User: How does this nanobody sit on its target, an ArsR family transcriptional regulator from Dictyoglomus?

Target: MPKKENYTALSDEALQNMSDILKILAHPLRIKLIFILAQNSATVSDLLKILNVRQPNLSQHLTLLKRVKLLKTKREGKSVYYQLSHPEIRDLLESINEITKEIQR

Starting nanobody: EVQLVESGGGVVQPGGSLRLSCAASGFNVGFVSVYWYRQAAGIERELIARILSSGKLYYVDSVKGRFTISRDNSENTMYLQMNSLRAEDTGLYYCAADVYDLRIQELVKYWGQGTLVTVSS

This is the structural model for those sequences.
Amino acid sequence: MPKKENYTALSDEALQNMSDILKILAHPLRIKLIFILAQNSATVSDLLKILNVRQPNLSQHLTLLKRVKLLKTKREGKSVYYQLSHPEIRDLLESINEITKEIQR
Amino acid sequence: EVQLVESGGGVVQPGGSLRLSCAASGFNVGFVSVYWYRQAAGIERELIARILSSGKLYYVDSVKGRFTISRDNSENTMYLQMNSLRAEDTGLYYCAADVYDLRIQELVKYWGQGTLVTVSS
């Protein structure tokens, strides 16, 4: 019987791409944005009401997340809604949160 | 306000079936990770099944093939279908959900009060 394993090789490029995503996730406000936007799409105005941050700061983080394709936008009327592109990212962050709890206890 | 309310527990004979329900309010069950736990007397509460926010399923080995977790987004309810029940399945069953609660801006695991399942002959 042939034995064949399907696997993804971790080339240097794949490792760099993974590292780049992890660096983007390494910010408390961006983590909050991912959890909020995983549960509901939202405009900048909606997010400003939820978060205690100034608009230029929020906009910088949203632009960064959109550039790396972790968020996408959808226009509805005059409003632009942000939403999570990959729900698996919330799962990843939930796992990280569980790990941090285990380390502290 | 986030709430979870379990129902559907009761007394059944070995080999029987029960369907547990968990009605949710204050969040959408389709967009968060949802869980069923059980706690037998004198034992720590254990995770038995979950649906991750992405839709991925997990079952502990002791219930695989017998229990099915599901959710109905239109009723905002999750379910645990329990078949081929055994005496060791006796315990208090809790639903839970990991909700990013916008009011307090925290990721919180919310719990129901539990529903009792007794499997006895």

Model: The binder's CDR3 lays Y100, L102 and L107 over a hydrophobic patch formed by target F35, I36 and I50. In CDR1, F31 and V32 meet target Q39 and R90, and S33 hydrogen bonds to target E94. CDR2 residues L52, S53 and S54 gather around target D91. Numbering runs sequentially along each chain, without an antibody scheme. All structures and binding effects here are computed, not measured.

User: What do the binder mutations V32I and V99L do together?

Model: They are predicted to destabilize the complex. V32 rests against target Q39 and R90, which V99 only grazes, and the variant has no reliable placement. The extra bulk may crowd this spot, but neither mutation can be singled out.

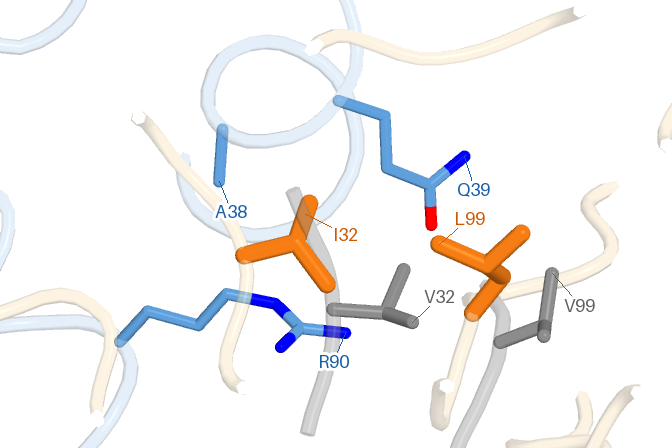
V32I and V99L near target A38, Q39 and R90, with old side chains gray, new ones orange and target residues blue. Only one of the repeated predictions is pictured each time, with dashes for its possible hydrogen bonds; the text goes by what most predictions agree on, which may be fewer bonds.

User: What about S53K?

Model: This variant is predicted to destabilize the complex. Serine touches target R90 and hydrogen bonds to target D91 through both backbone and side chain. The lysine variant's pose is uncertain, though a long, positive side chain may fit poorly beside that arginine.

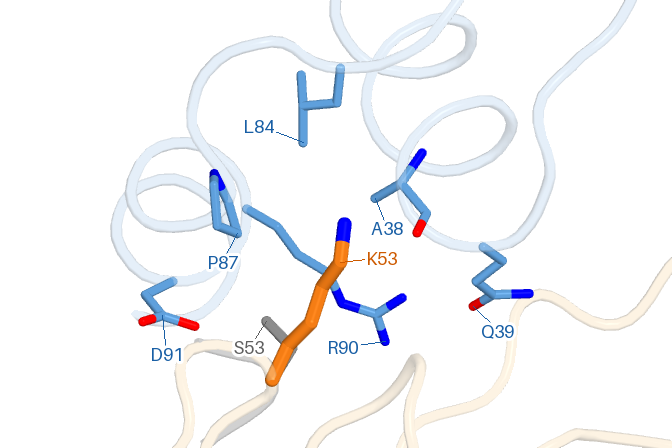
S53K laid onto the earlier design's pose, near target P87, R90 and D91.

User: And S53A?

Model: Alanine is predicted to stabilize the complex, so it enters the parent sequence, the best design so far. It loses the side-chain hydrogen bond to target D91 but keeps the backbone bond and the contact with target R90. Small size may matter more here than the hydroxyl.

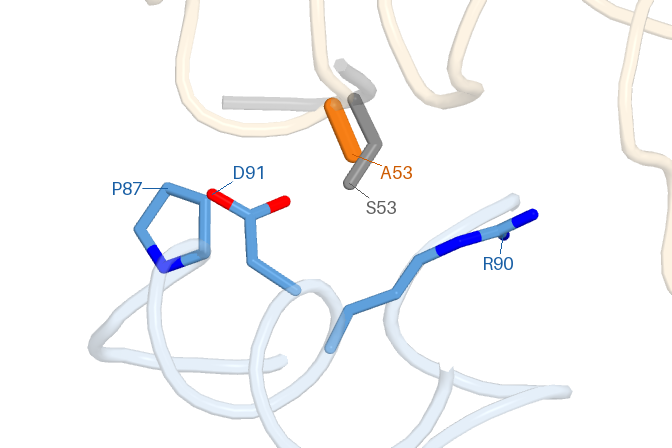
S53A beside target P87, R90 and D91.

User: What happens with Y100A?

Model: It is predicted to destabilize the complex greatly. The tyrosine ring lies against target F35 and I36, while its backbone hydrogen bonds to target Q39. With alanine, no dependable pose emerges, plausibly because a methyl group covers too little of that hydrophobic surface.

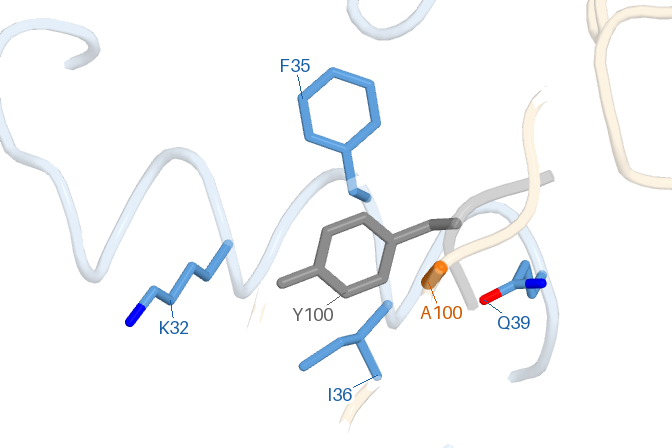
Y100A beside target K32, F35, I36 and Q39.

User: How does L52I fare?

Model: Strong destabilization is predicted. Leucine leans on target D91, and the isoleucine variant cannot be placed with confidence. Branching nearer the backbone might disturb CDR2, but the contacts do not explain so large an effect.

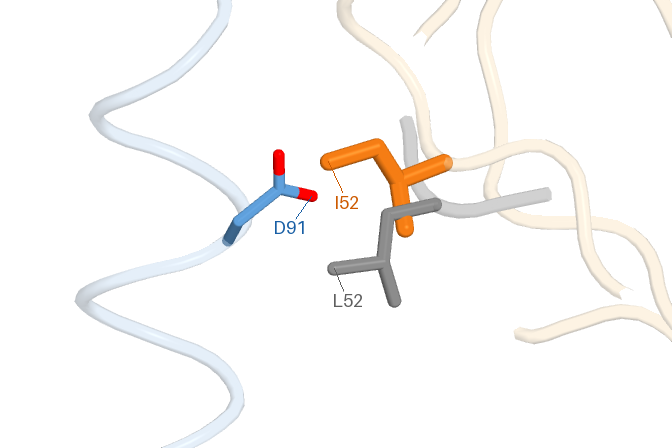
L52I beside target D91.

User: What does S54R do?

Model: It is predicted to destabilize the complex severely. Serine nestles against target P87 and E88 and hydrogen bonds to target D91 through backbone and hydroxyl. The variant's pose is unresolved; arginine may be too large here despite the nearby acids.

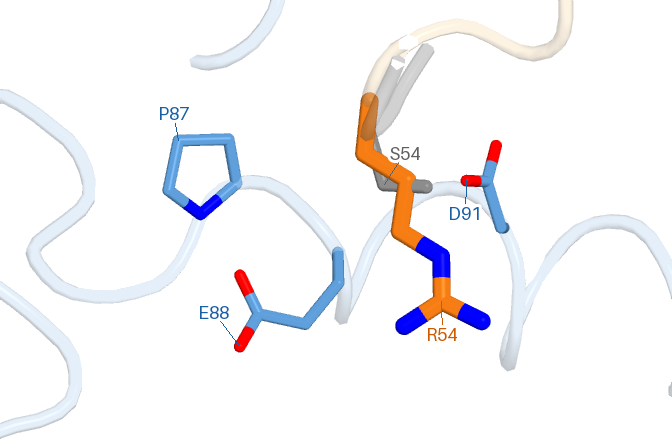
S54R beside target P87, E88 and D91.

User: And F31K?

Model: This mutation is predicted to stabilize the complex and joins S53A in the parent sequence. Lysine still touches target Q39, but the backbone hydrogen bond to target R90 disappears. These contacts do not account for the gain.

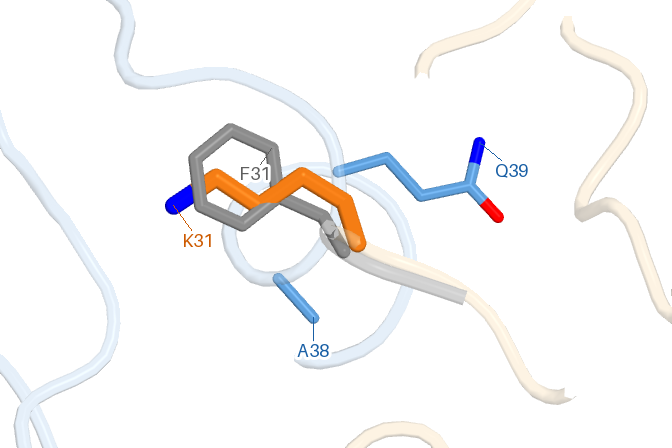
F31K beside target A38 and Q39.

User: What is the effect of Y100R?

Model: Arginine is predicted to destabilize the complex greatly, and it yields no trustworthy pose. Although large, its charged side chain is probably a poor substitute for an aromatic ring against target F35 and I36.

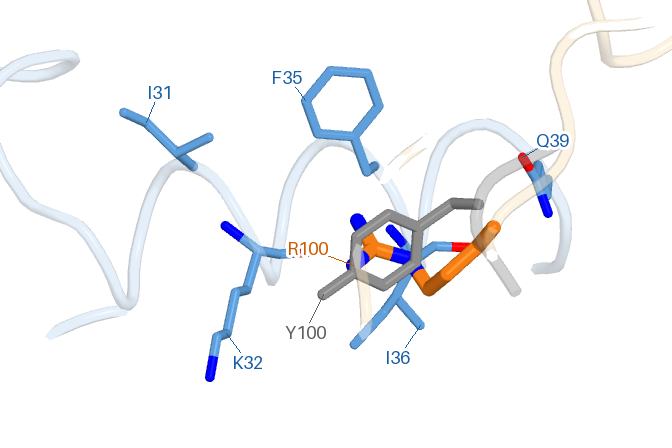
Y100R laid onto the earlier design's pose, near target K32, F35, I36 and Q39.

User: And Y100N?

Model: The prediction is again strong destabilization, with the binder's placement uncertain. Short, polar asparagine seems unable to replace the ring's packing against target F35 and I36.

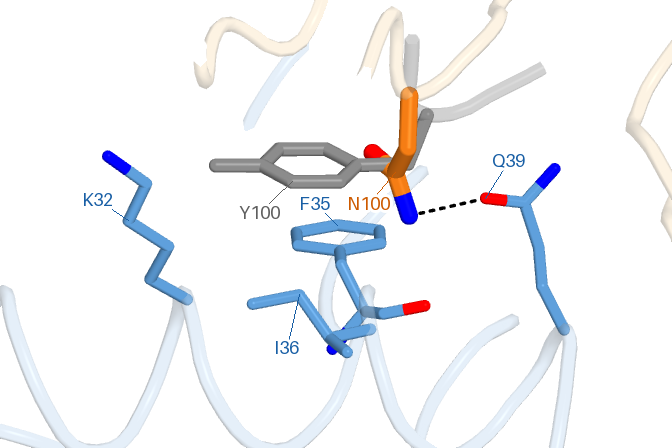
Y100N beside target K32, F35, I36 and Q39.

User: What about binder Y35R with Y100A?

Model: The pair is predicted to destabilize the complex heavily. Binder Y35 only brushes target E94, which an arginine could in principle attract, but no reliable pose results. Y100A was already very costly alone, so the effect of Y35R is unknown.

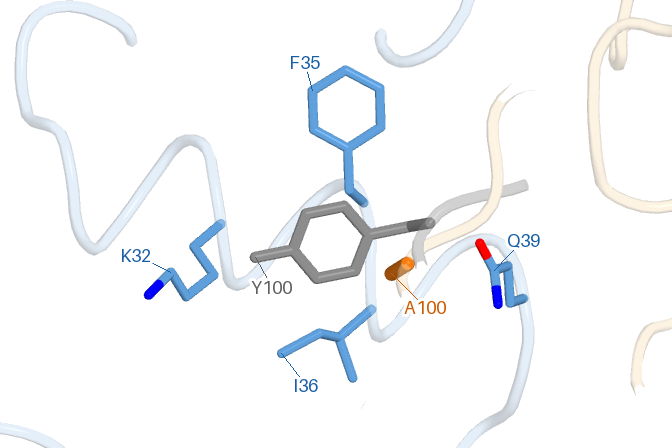
Y100A with target K32, F35, I36 and Q39.

User: How do L52R and D98N fare together?

Model: They are predicted to stabilize the complex, and both enter the parent sequence. R52 keeps leucine's contact with target D91, adding salt bridges to target E94 and E98 and a hydrogen bond to target S95. Binder N98 retains the backbone bond to target R90 while removing a negative charge near target E94. Binder A53 loses its packing against target R90. Both mutations appear to suit this acidic surface, though their contributions cannot be separated.

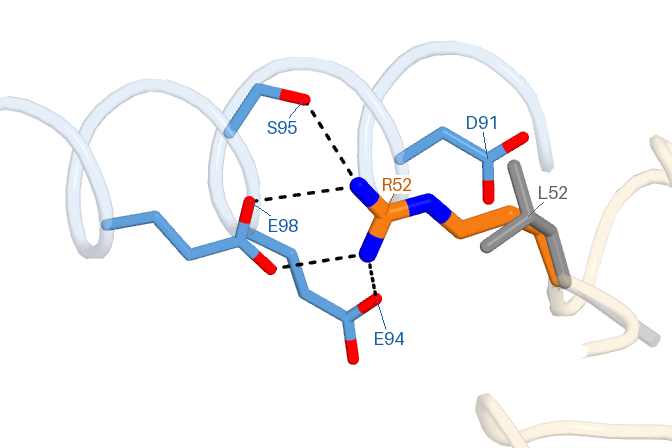
L52R beside target D91, E94, S95 and E98.

User: What about R52N with A53E?

Model: This variant is predicted to destabilize the complex greatly. N52 still touches target D91 but loses arginine's salt bridges and hydrogen bond. E53 packs against target P87 and R90, yet brings negative charge close to target D91. Elsewhere, binder K31 gains a backbone bond to target R90, and binder S54 slips off target P87. Poorer charge matching probably outweighs the added contacts.

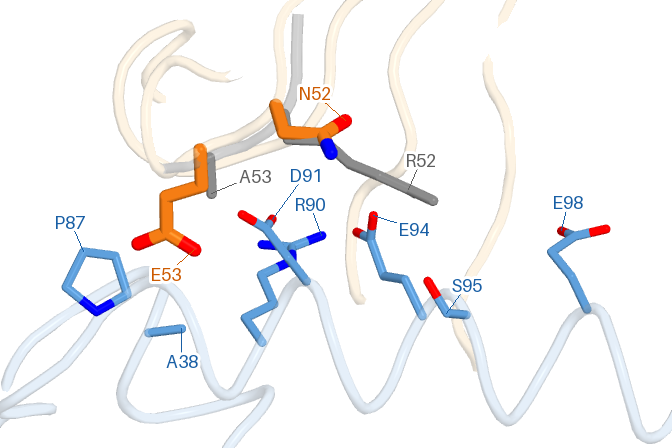
A53E and R52N near target P87, R90, D91, E94, S95 and E98.

User: What does V34L do?

Model: Predicted stability is essentially unchanged, and the parent sequence keeps valine. Neither residue contacts the target consistently. Binder K31 gains a backbone bond to target R90, while binder A53 loses its own to target D91.

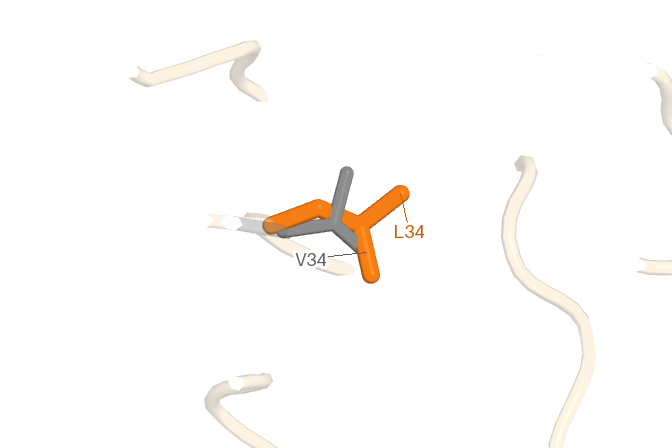
V34L, with no target residue close enough to draw.

User: And K31M with N98Q?

Model: Together they are predicted to destabilize the complex. M31, like lysine in this parent sequence, only skims target A38, Q39 and R90, and binder Q98 keeps the backbone bond to target R90. Such similar contacts leave the loss unexplained.

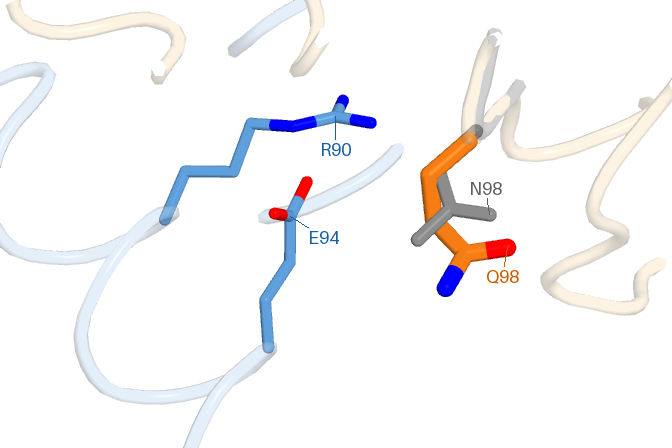
N98Q beside target R90 and E94.

User: What happens with S54G and Y100P?

Model: Severe destabilization is predicted, with no dependable pose. Glycine removes the hydroxyl that bonds to target D91. Proline removes the aromatic ring from target F35 and I36 and may distort the backbone that bonds to target Q39. Either or both could be responsible.

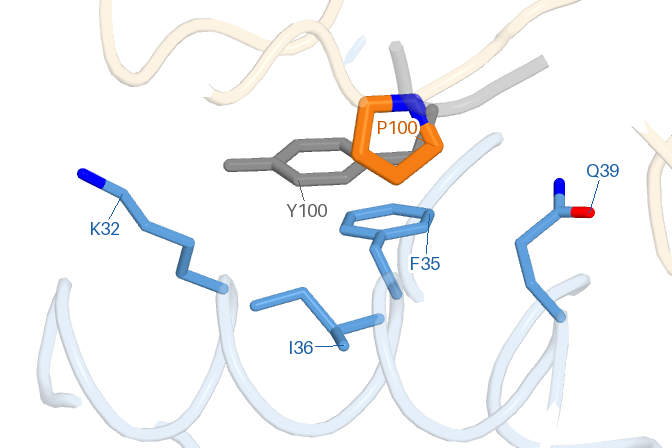
Y100P beside target K32, F35, I36 and Q39.

User: How about K31V with R52N?

Model: This pair is predicted to destabilize the complex. V31 settles against target Q39, and binder A53 regains contact with target R90, but N52 keeps only its contact with target D91. Losing the links to target E94, S95 and E98 is the likely cost, although R52N is not tested alone.

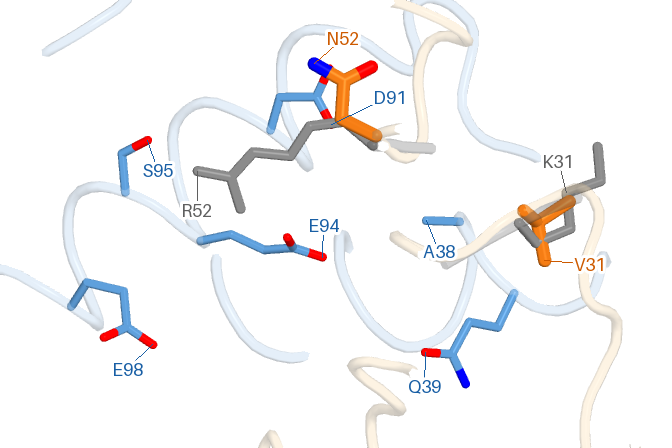
R52N and K31V near target Q39, D91, E94, S95 and E98.

User: What does Y100A do in the current parent sequence?

Model: It is still predicted to destabilize the complex greatly. This time a pose is available: alanine keeps the backbone bond to target Q39 and touches target F35, but no longer reaches target I36. That points to the ring's broader packing as the missing support.

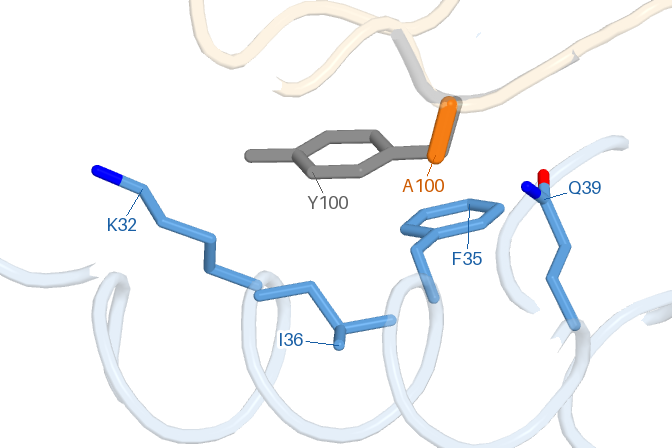
Y100A near target K32, F35, I36 and Q39.

User: And G30N?

Model: The complex is predicted to be about as stable as before, so glycine stays. Neither residue makes a lasting target contact, which may explain the tolerance.

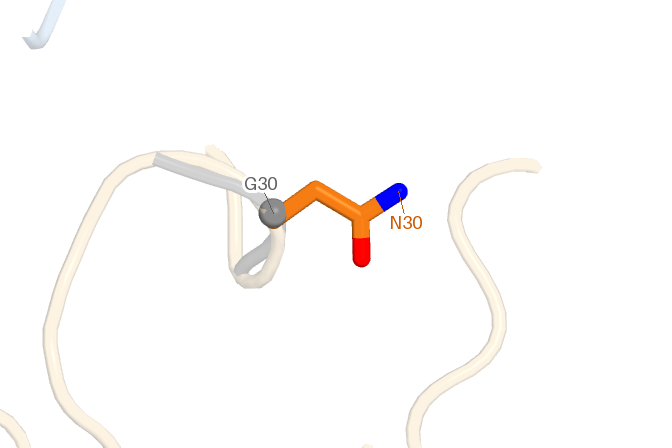
G30N, with no target residue close enough to draw.

User: Which design is best overall, and what does this target want from a binder?

Model: The best design carries F31K, L52R, S53A and D98N: EVQLVESGGGVVQPGGSLRLSCAASGFNVGKVSVYWYRQAAGIERELIARIRASGKLYYVDSVKGRFTISRDNSENTMYLQMNSLRAEDTGLYYCAANVYDLRIQELVKYWGQGTLVTVSS

Its complex is predicted to be far more stable than the starting one, with moderate confidence in the modelled interface.

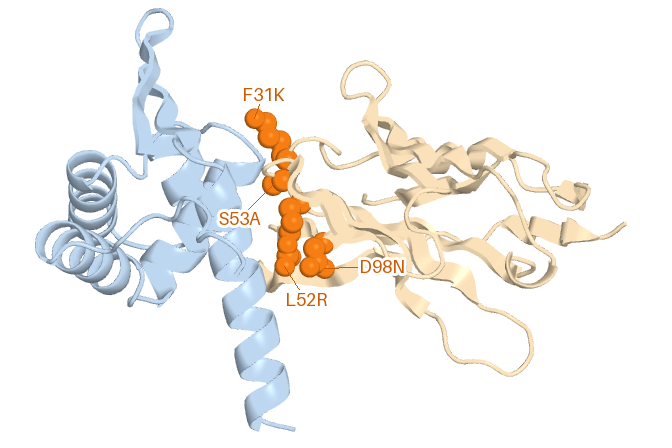
The whole final complex, with the target pale blue, the binder pale orange and side chains that differ from the start as orange spheres.

The predictions favor hydrophobic cover for target F35, I36 and I50, supplied by binder Y100, L102 and L107. Keep the aromatic Y100, since every replacement tried is very costly. Nearby, binder Q105 hydrogen bonds to target K32 and the backbone of target I50.

Against the target's acidic D91, E94 and E98, they favor a long, positive R52 together with a neutral N98 on the binder. They also favor small residues beside target D91: alanine at binder position 53 and a hydrogen-bonding serine at 54. Binder V32 and S33 add packing and a hydrogen bond, while the preference for K31 lacks a clear structural reason.

The predictions argue against long, charged side chains at binder positions 53 and 54, isoleucine at 52, and negative charge facing the target's acidic surface.